# Reading a nanobody's interface with HypA

An aspartate stands out on a helix of HypA, a bacterial nickel metallochaperone for hydrogenase maturation, placing a negative charge beside a patch of alanine and leucine. The binder facing it is a nanobody (VHH). All structures and outcomes here are computed, not measured.

Target sequence: MHESGLIQALIDTAEAEAATRRAQLVGIELRLGVLAGGSPAHLREHFEHECARRGLAGVELDIRAEPDYPGGIEITGLSLRPLAKSAP

Starting nanobody: QVQLQESGGGLVQAGGSLRLSCTYSGQISIGTVIGWFRQAPGKERETVATIIVGYGVTQYADAVKGRFTISRDNAKDTVYLEMNSLKPEDTAVYYCASTLLIRLPGDKDNWGQGTQVTVSS

Numbering runs sequentially along each chain rather than following an antibody scheme. The aspartate is target D12, and it starts out hydrogen-bonded to binder Y55 in CDR2. The binder's CDR3 lies between that helix and the target strand carrying I75, with binder R103 forming a salt bridge to target E74. Each step makes swaps in the current lead, the best nanobody so far.

## T58G+Q59F

Q: In CDR2, binder T58 has no steady target contact, while Q59 hydrogen-bonds to the backbone of target I73. Is predicted binding diminished in the T58G+Q59F variant?

A: No; it is enhanced, and this becomes the current lead. Binder G58 still has no steady contact, but F59 rests against target L6, L35, A36, G72 and I73. Covering this largely nonpolar patch with a ring plausibly outweighs the lost hydrogen bond, although neither swap is tested alone.

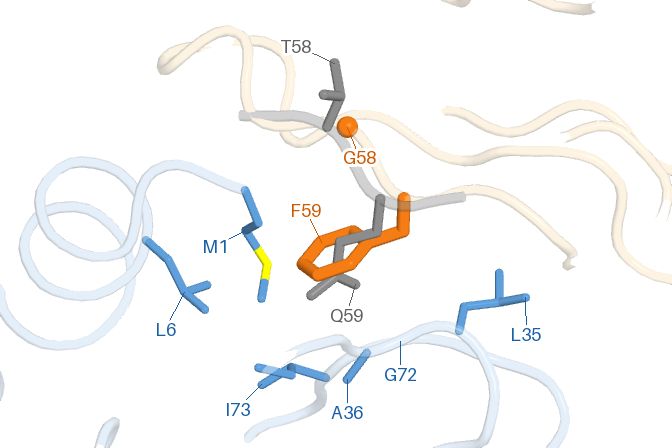
T58G+Q59F near target L6, L35, A36 and I73, with old side chains gray, new ones orange and target residues blue. Here and below, any dashes link polar atoms that lie close in one sampled model; the text follows the consensus of the predictions, so the two can differ.

## Y55F

Q: Binder Y55 touches target Q8, A9 and D12 and hydrogen-bonds to D12. Would Y55F strengthen the modelled grip?

A: No, it weakens the predicted grip greatly, leaving no reliable pose. Phenylalanine keeps the ring and lacks only the hydroxyl, which suggests that the bond to target D12 is an important anchor.

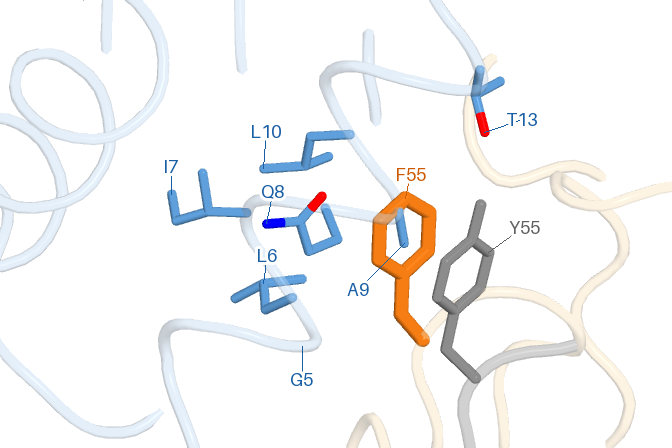
Y55F laid onto the earlier pose, near target G5, Q8 and A9.

## Y55L+I102Y

Q: Binder Y55 bonds to target D12, and binder I102 in CDR3 meets target T13, I75 and L78. Does Y55L+I102Y represent an improvement in predicted binding?

A: No, a large regression, and the binder cannot be placed with confidence. Leucine cannot supply the hydrogen bond, and tyrosine may be too bulky between helix and strand. Either could be responsible.

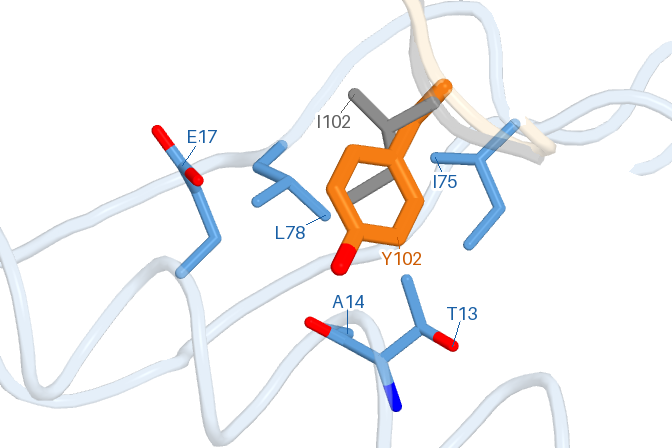
I102Y laid onto the earlier pose, near target T13, E17, I75 and L78.

## Y55E+L101A

Q: Binder Y55 faces target D12. In CDR3, binder L101 touches target A9, L10 and T13 and shares a backbone hydrogen bond with target I75. Is computed binding diminished in Y55E+L101A?

A: Yes, sharply diminished, with no trustworthy pose. Glutamate probably repels target D12, while alanine could keep a backbone bond but would cover less nonpolar surface. The two effects cannot be separated here.

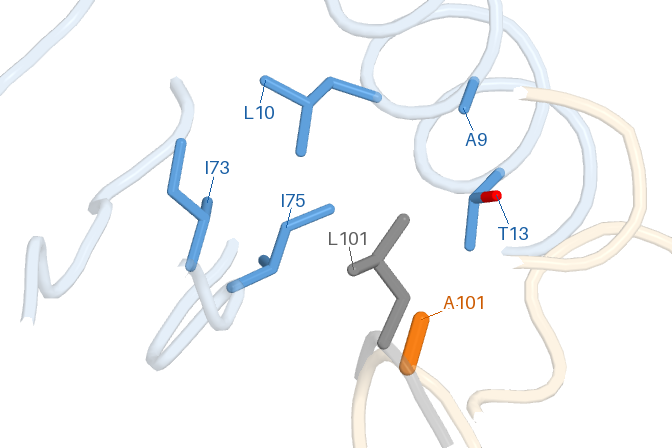
L101A laid onto the earlier pose, near target A9, L10, T13 and I75.

## G31Q+F59W

Q: Binder G31 in CDR1 only grazes target T13, while binder F59 covers the patch around target L6, L35 and I73. Would G31Q+F59W strengthen the predicted grip?

A: No, it weakens the modelled grip severely. The binder adopts a different pose, with Q31 still brushing target T13 and W59 meeting target V34 instead of the old patch. Added bulk at either position may force the move.

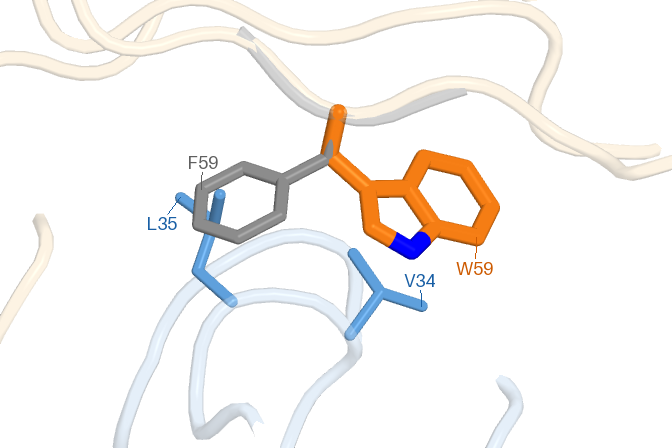
F59W near target V34 and L35, with the old binder laid onto the new pose.

## I30W+G31D

Q: In CDR1, binder I30 lies against target D12 and T13, and binder G31 skims the latter. Does I30W+G31D improve predicted binding?

A: No, it is a steep regression, and the pose becomes uncertain. Tryptophan may crowd the helix, or the new aspartate may be unwelcome near acidic target D12.

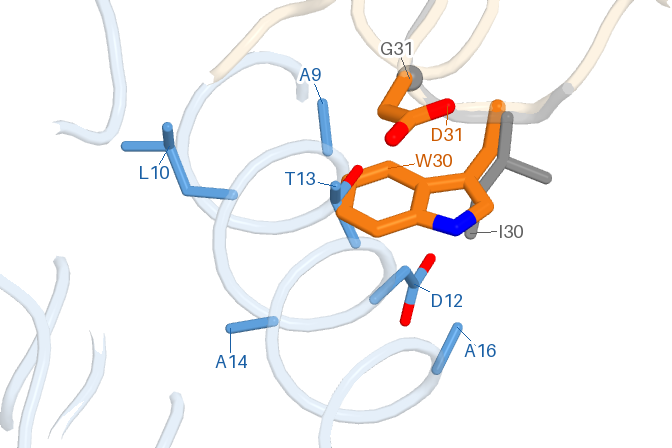
I30W+G31D laid onto the earlier pose, near target D12, T13 and A16.

## V57T+F59Y

Q: Binder V57 in CDR2 sits against target G5 and L6, and binder F59 covers the adjoining nonpolar patch. Is modelled binding diminished in V57T+F59Y?

A: Yes, greatly, and no dependable pose emerges. Both swaps roughly preserve shape while introducing a hydroxyl. Burying a hydroxyl without a partner is costly, which could explain trouble at either position.

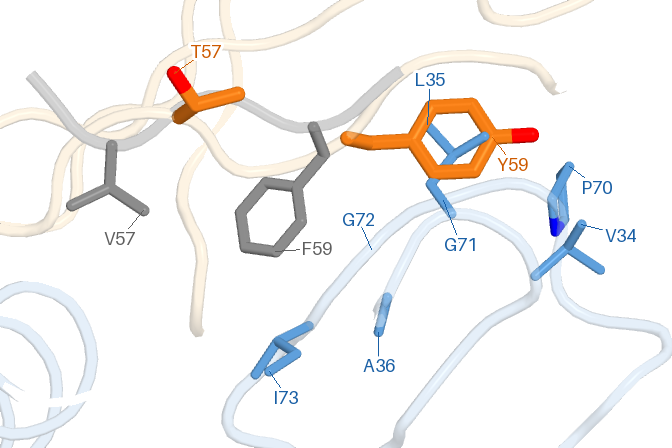
V57T+F59Y laid onto the earlier pose, near target L35, A36, G72 and I73.

## I30E+Y55S

Q: Binder I30 and Y55 both touch target D12, the tyrosine also hydrogen-bonding to it. Would I30E+Y55S strengthen the computed grip?

A: No, the predicted grip is far weaker, and the binder's placement is unresolved. Serine has a hydroxyl but probably lacks the reach of tyrosine, and glutamate would bring like charge toward target D12.

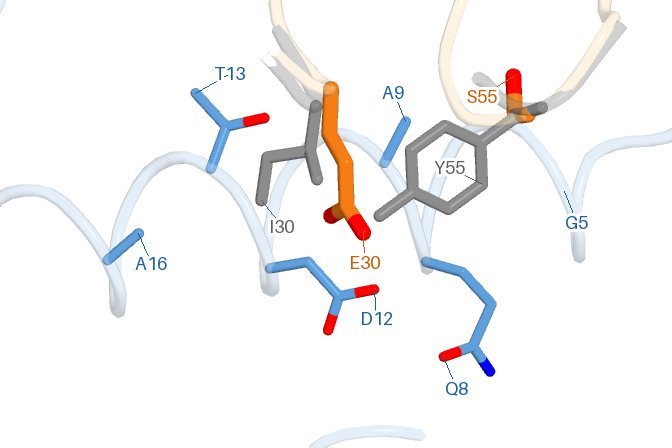
I30E+Y55S laid onto the earlier pose, near target Q8, A9, D12 and T13.

## L101V+I102K

Q: Binder L101 contacts target A9, L10 and T13, while binder I102 contacts target T13, I75 and L78. Does L101V+I102K represent an improvement in computed binding?

A: No, a major regression, without a credible pose. Valine may fall short of the helix, and lysine may bury its charge among nonpolar residues, even with target E17 nearby.

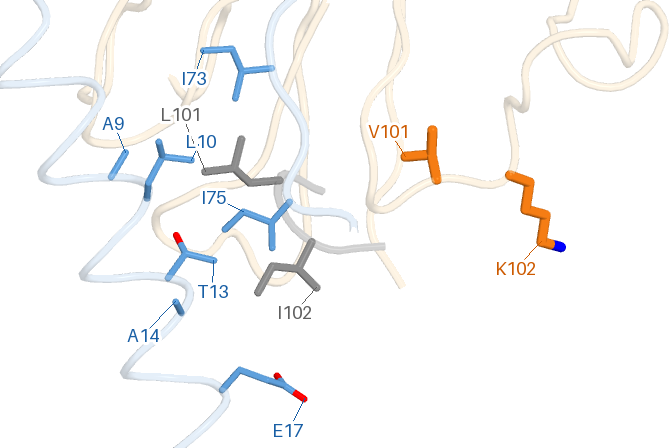
L101V+I102K laid onto the earlier pose, near target L10, T13, E17 and I75.

## I52V

Q: Binder I52 in CDR2 rests on target A9. Is predicted binding diminished in the I52V variant?

A: Yes, heavily diminished, and the pose is no longer secure. Valine is only one carbon smaller. Because target A9 is itself so short, the binder may need the full length of isoleucine to close the gap.

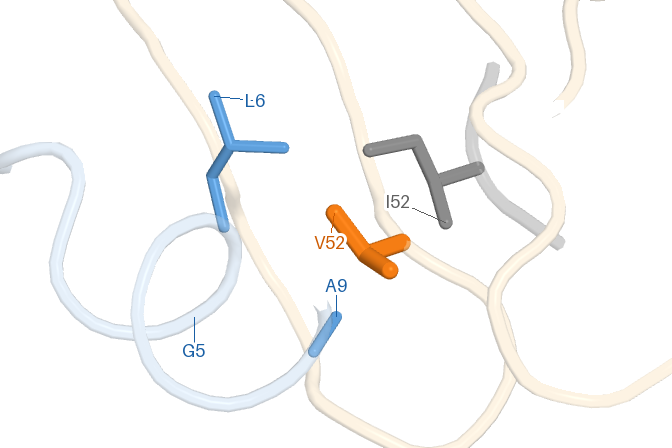
I52V near target G5, L6 and A9.

## V57E+F59I

Q: Binder V57 touches target G5 and L6, and binder F59 spans target L6, L35, A36, G72 and I73. Would V57E+F59I strengthen the modelled grip?

A: No, it weakens the predicted grip drastically, with no convincing pose. Glutamate puts charge against a nonpolar surface, and isoleucine, though hydrophobic, lacks the ring's breadth. Either or both may matter.

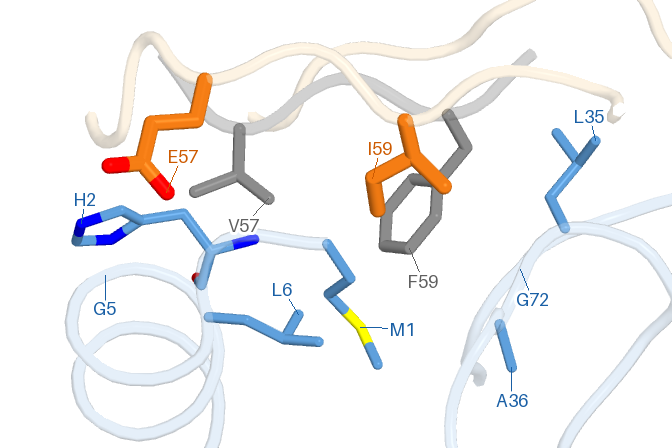
V57E+F59I near target G5, L6, L35 and A36.

## Y55S+F59Y

Q: Binder Y55 lies along target Q8, A9 and D12, and binder F59 occupies the patch around target L35. Does Y55S+F59Y improve modelled binding?

A: No, it regresses badly, and the pose is in doubt. Lost reach toward target D12 and a buried hydroxyl remain plausible causes, but neither swap has appeared on its own.

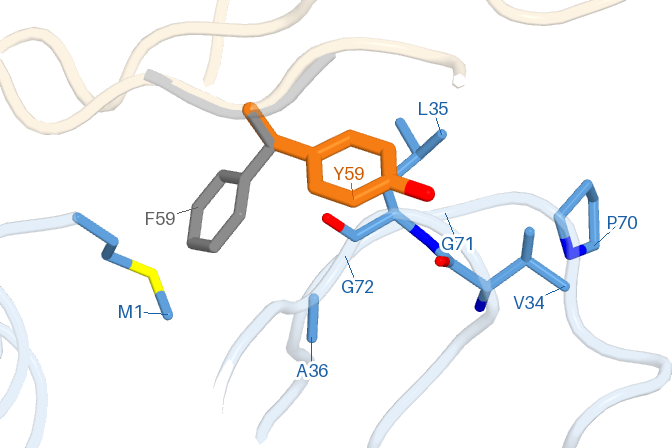
F59Y laid onto the earlier pose, near target L35, A36, P70 and G72.

## I30N

Q: Binder I30 leans on target D12 and T13. Is computed binding diminished in the I30N variant?

A: Yes, by a wide margin. The pose changes, and binder N30 has no lasting target contact. In this background, isoleucine's nonpolar bulk may help hold CDR1 against the helix.

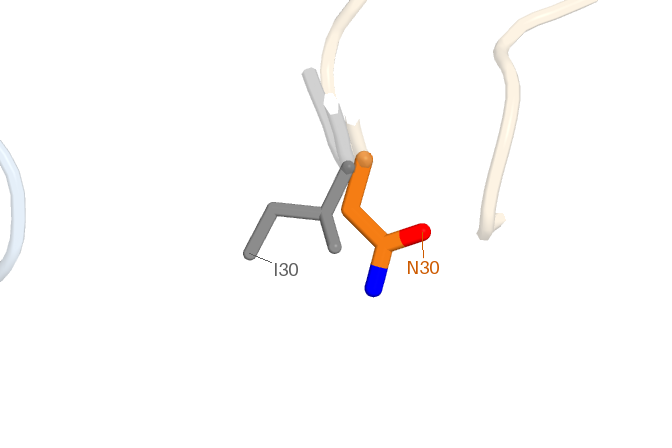
I30N with the old binder laid onto the new pose and no target residue close enough to draw.

## Y55R

Q: Binder Y55 contacts target Q8 and A9 while bonding to target D12. Would Y55R strengthen the predicted grip?

A: No, the computed grip is much weaker, and no pose is well supported. Arginine could in principle pair with aspartate, so opposite charge alone seems a poor substitute for a rigid ring holding a hydroxyl in place.

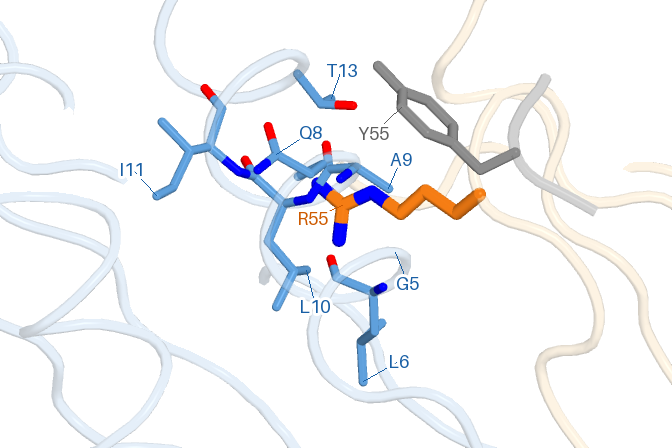
Y55R laid onto the earlier pose, near target G5, Q8 and A9.

## I30N+I102L

Q: Binder I30 meets target D12 and T13, and binder I102 meets target T13, I75 and L78. Does I30N+I102L represent an improvement in predicted binding?

A: Yes, an improvement, and both swaps join T58G+Q59F in the current lead. Binder N30 makes no steady contact, while L102 keeps the old partners and adds target E17. Binder L104 also reaches target E17, and binder L101 loses target T13.

Since I30N alone does far worse on the same parent, I102L accounts for the difference between those variants. Leucine branches farther from the backbone, which may let CDR3 settle more closely. Whether asparagine helps or is merely tolerated remains open.

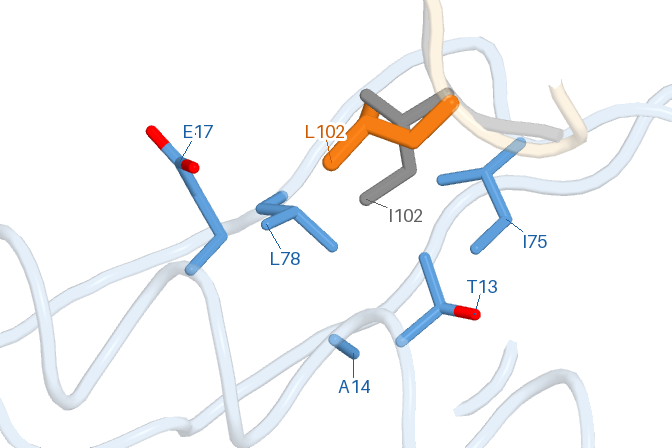
I102L near target T13, E17, I75 and L78.

## F59W

Q: Binder F59 now touches target L6, L35, A36 and I73. Is modelled binding diminished in the F59W variant?

A: Yes, severely. Binder W59 touches target L35 and hydrogen-bonds to its backbone but gives up the other partners. Binder V57 also loses target G5 and L6, and binder L104 loses target E17. The larger ring probably fits poorly and disturbs the wider interface.

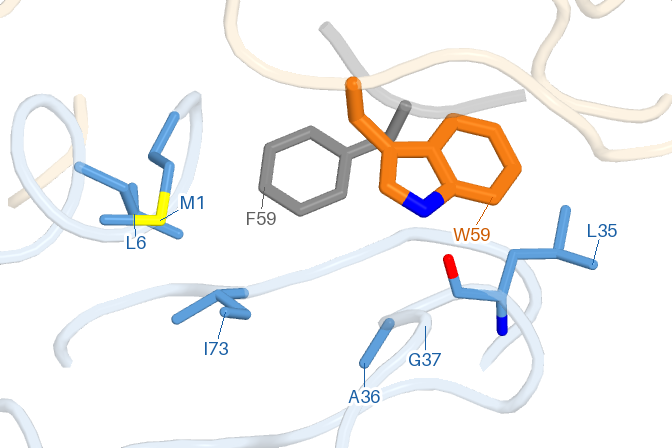
F59W near target L6, L35, A36 and I73.

## G54R

Q: Binder G54 in CDR2 has no persistent target contact. Would G54R strengthen the computed grip?

A: Yes, it strengthens predicted binding, and the swap enters the current lead. Binder R54 has no steady contact either, though binder N30 now touches target D12. The contacts do not clearly explain the gain. A less flexible loop or long-range attraction to the acidic helix are possibilities.

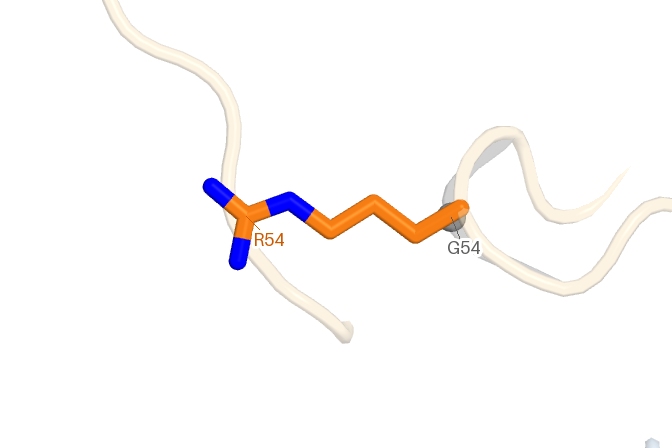
G54R, with no target residue close enough to draw.

## Y55M

Q: Binder Y55 still touches target Q8, A9 and D12 and hydrogen-bonds to the aspartate. Does Y55M improve predicted binding?

A: No, it is a large regression. Binder M55 lies against target G5, Q8 and A9 but loses D12 entirely. As with phenylalanine, a nonpolar side chain apparently cannot replace the hydrogen bond.

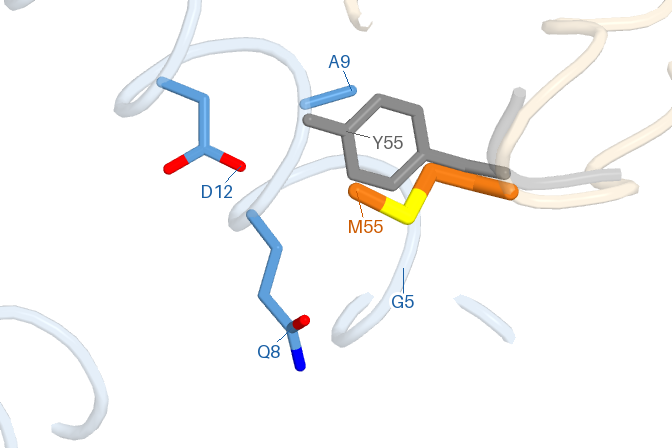
Y55M near target G5, Q8, A9 and D12.

## I30N+G54R+T58G+Q59F+I102L

The best design overall carries these swaps. It is predicted to bind far better than the starting nanobody, and its modelled interface is confident.

Final sequence: QVQLQESGGGLVQAGGSLRLSCTYSGQISNGTVIGWFRQAPGKERETVATIIVRYGVGFYADAVKGRFTISRDNAKDTVYLEMNSLKPEDTAVYYCASTLLLRLPGDKDNWGQGTQVTVSS

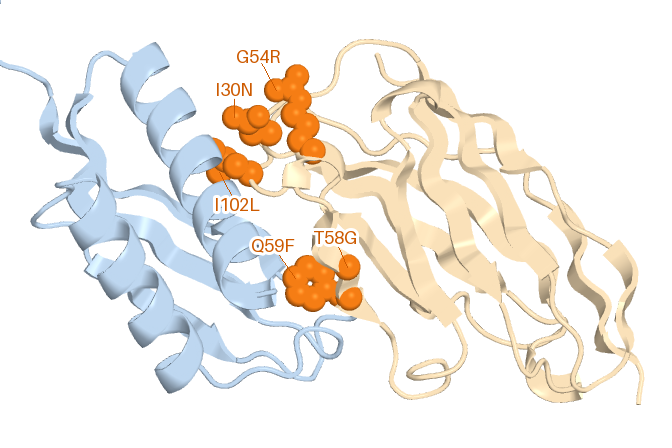
The whole final complex, with the target pale blue, the binder pale orange and side chains that differ from the start as orange spheres.

## What this target wants from a binder

Along the helix, the predictions favor tyrosine at binder position 55, lying over target Q8 and A9 and bonding to D12. Every variant that replaces it fares far worse. Beside it, they favor binder I52 against target A9 and, on evidence from paired swaps only, nonpolar V57 against target G5 and L6.

At binder position 59, they favor phenylalanine for the patch of target L6, L35, A36 and I73. Binder framework residue T47, never varied, also touches target L35 and bonds to the backbone of target P70.

In CDR3, they favor aliphatic side chains: binder L101 on target A9 and L10, with its backbone bonded to target I75, and binder L102 between helix and strand. Binder L104 adds contact with target E17, while the starting salt bridge to target E74 is absent from the final contacts. Binder R54 is favored without steady contact, but N30 succeeds only alongside L102, and G58 is never tested alone.

The predictions argue against tryptophan at binder position 59 and against shortening 52 to valine. With less certainty, because the swaps come in pairs, they also disfavor acidic residues near target D12, polar groups at binder 57 and 59, smaller residues at 101, and bulky or charged ones at 102.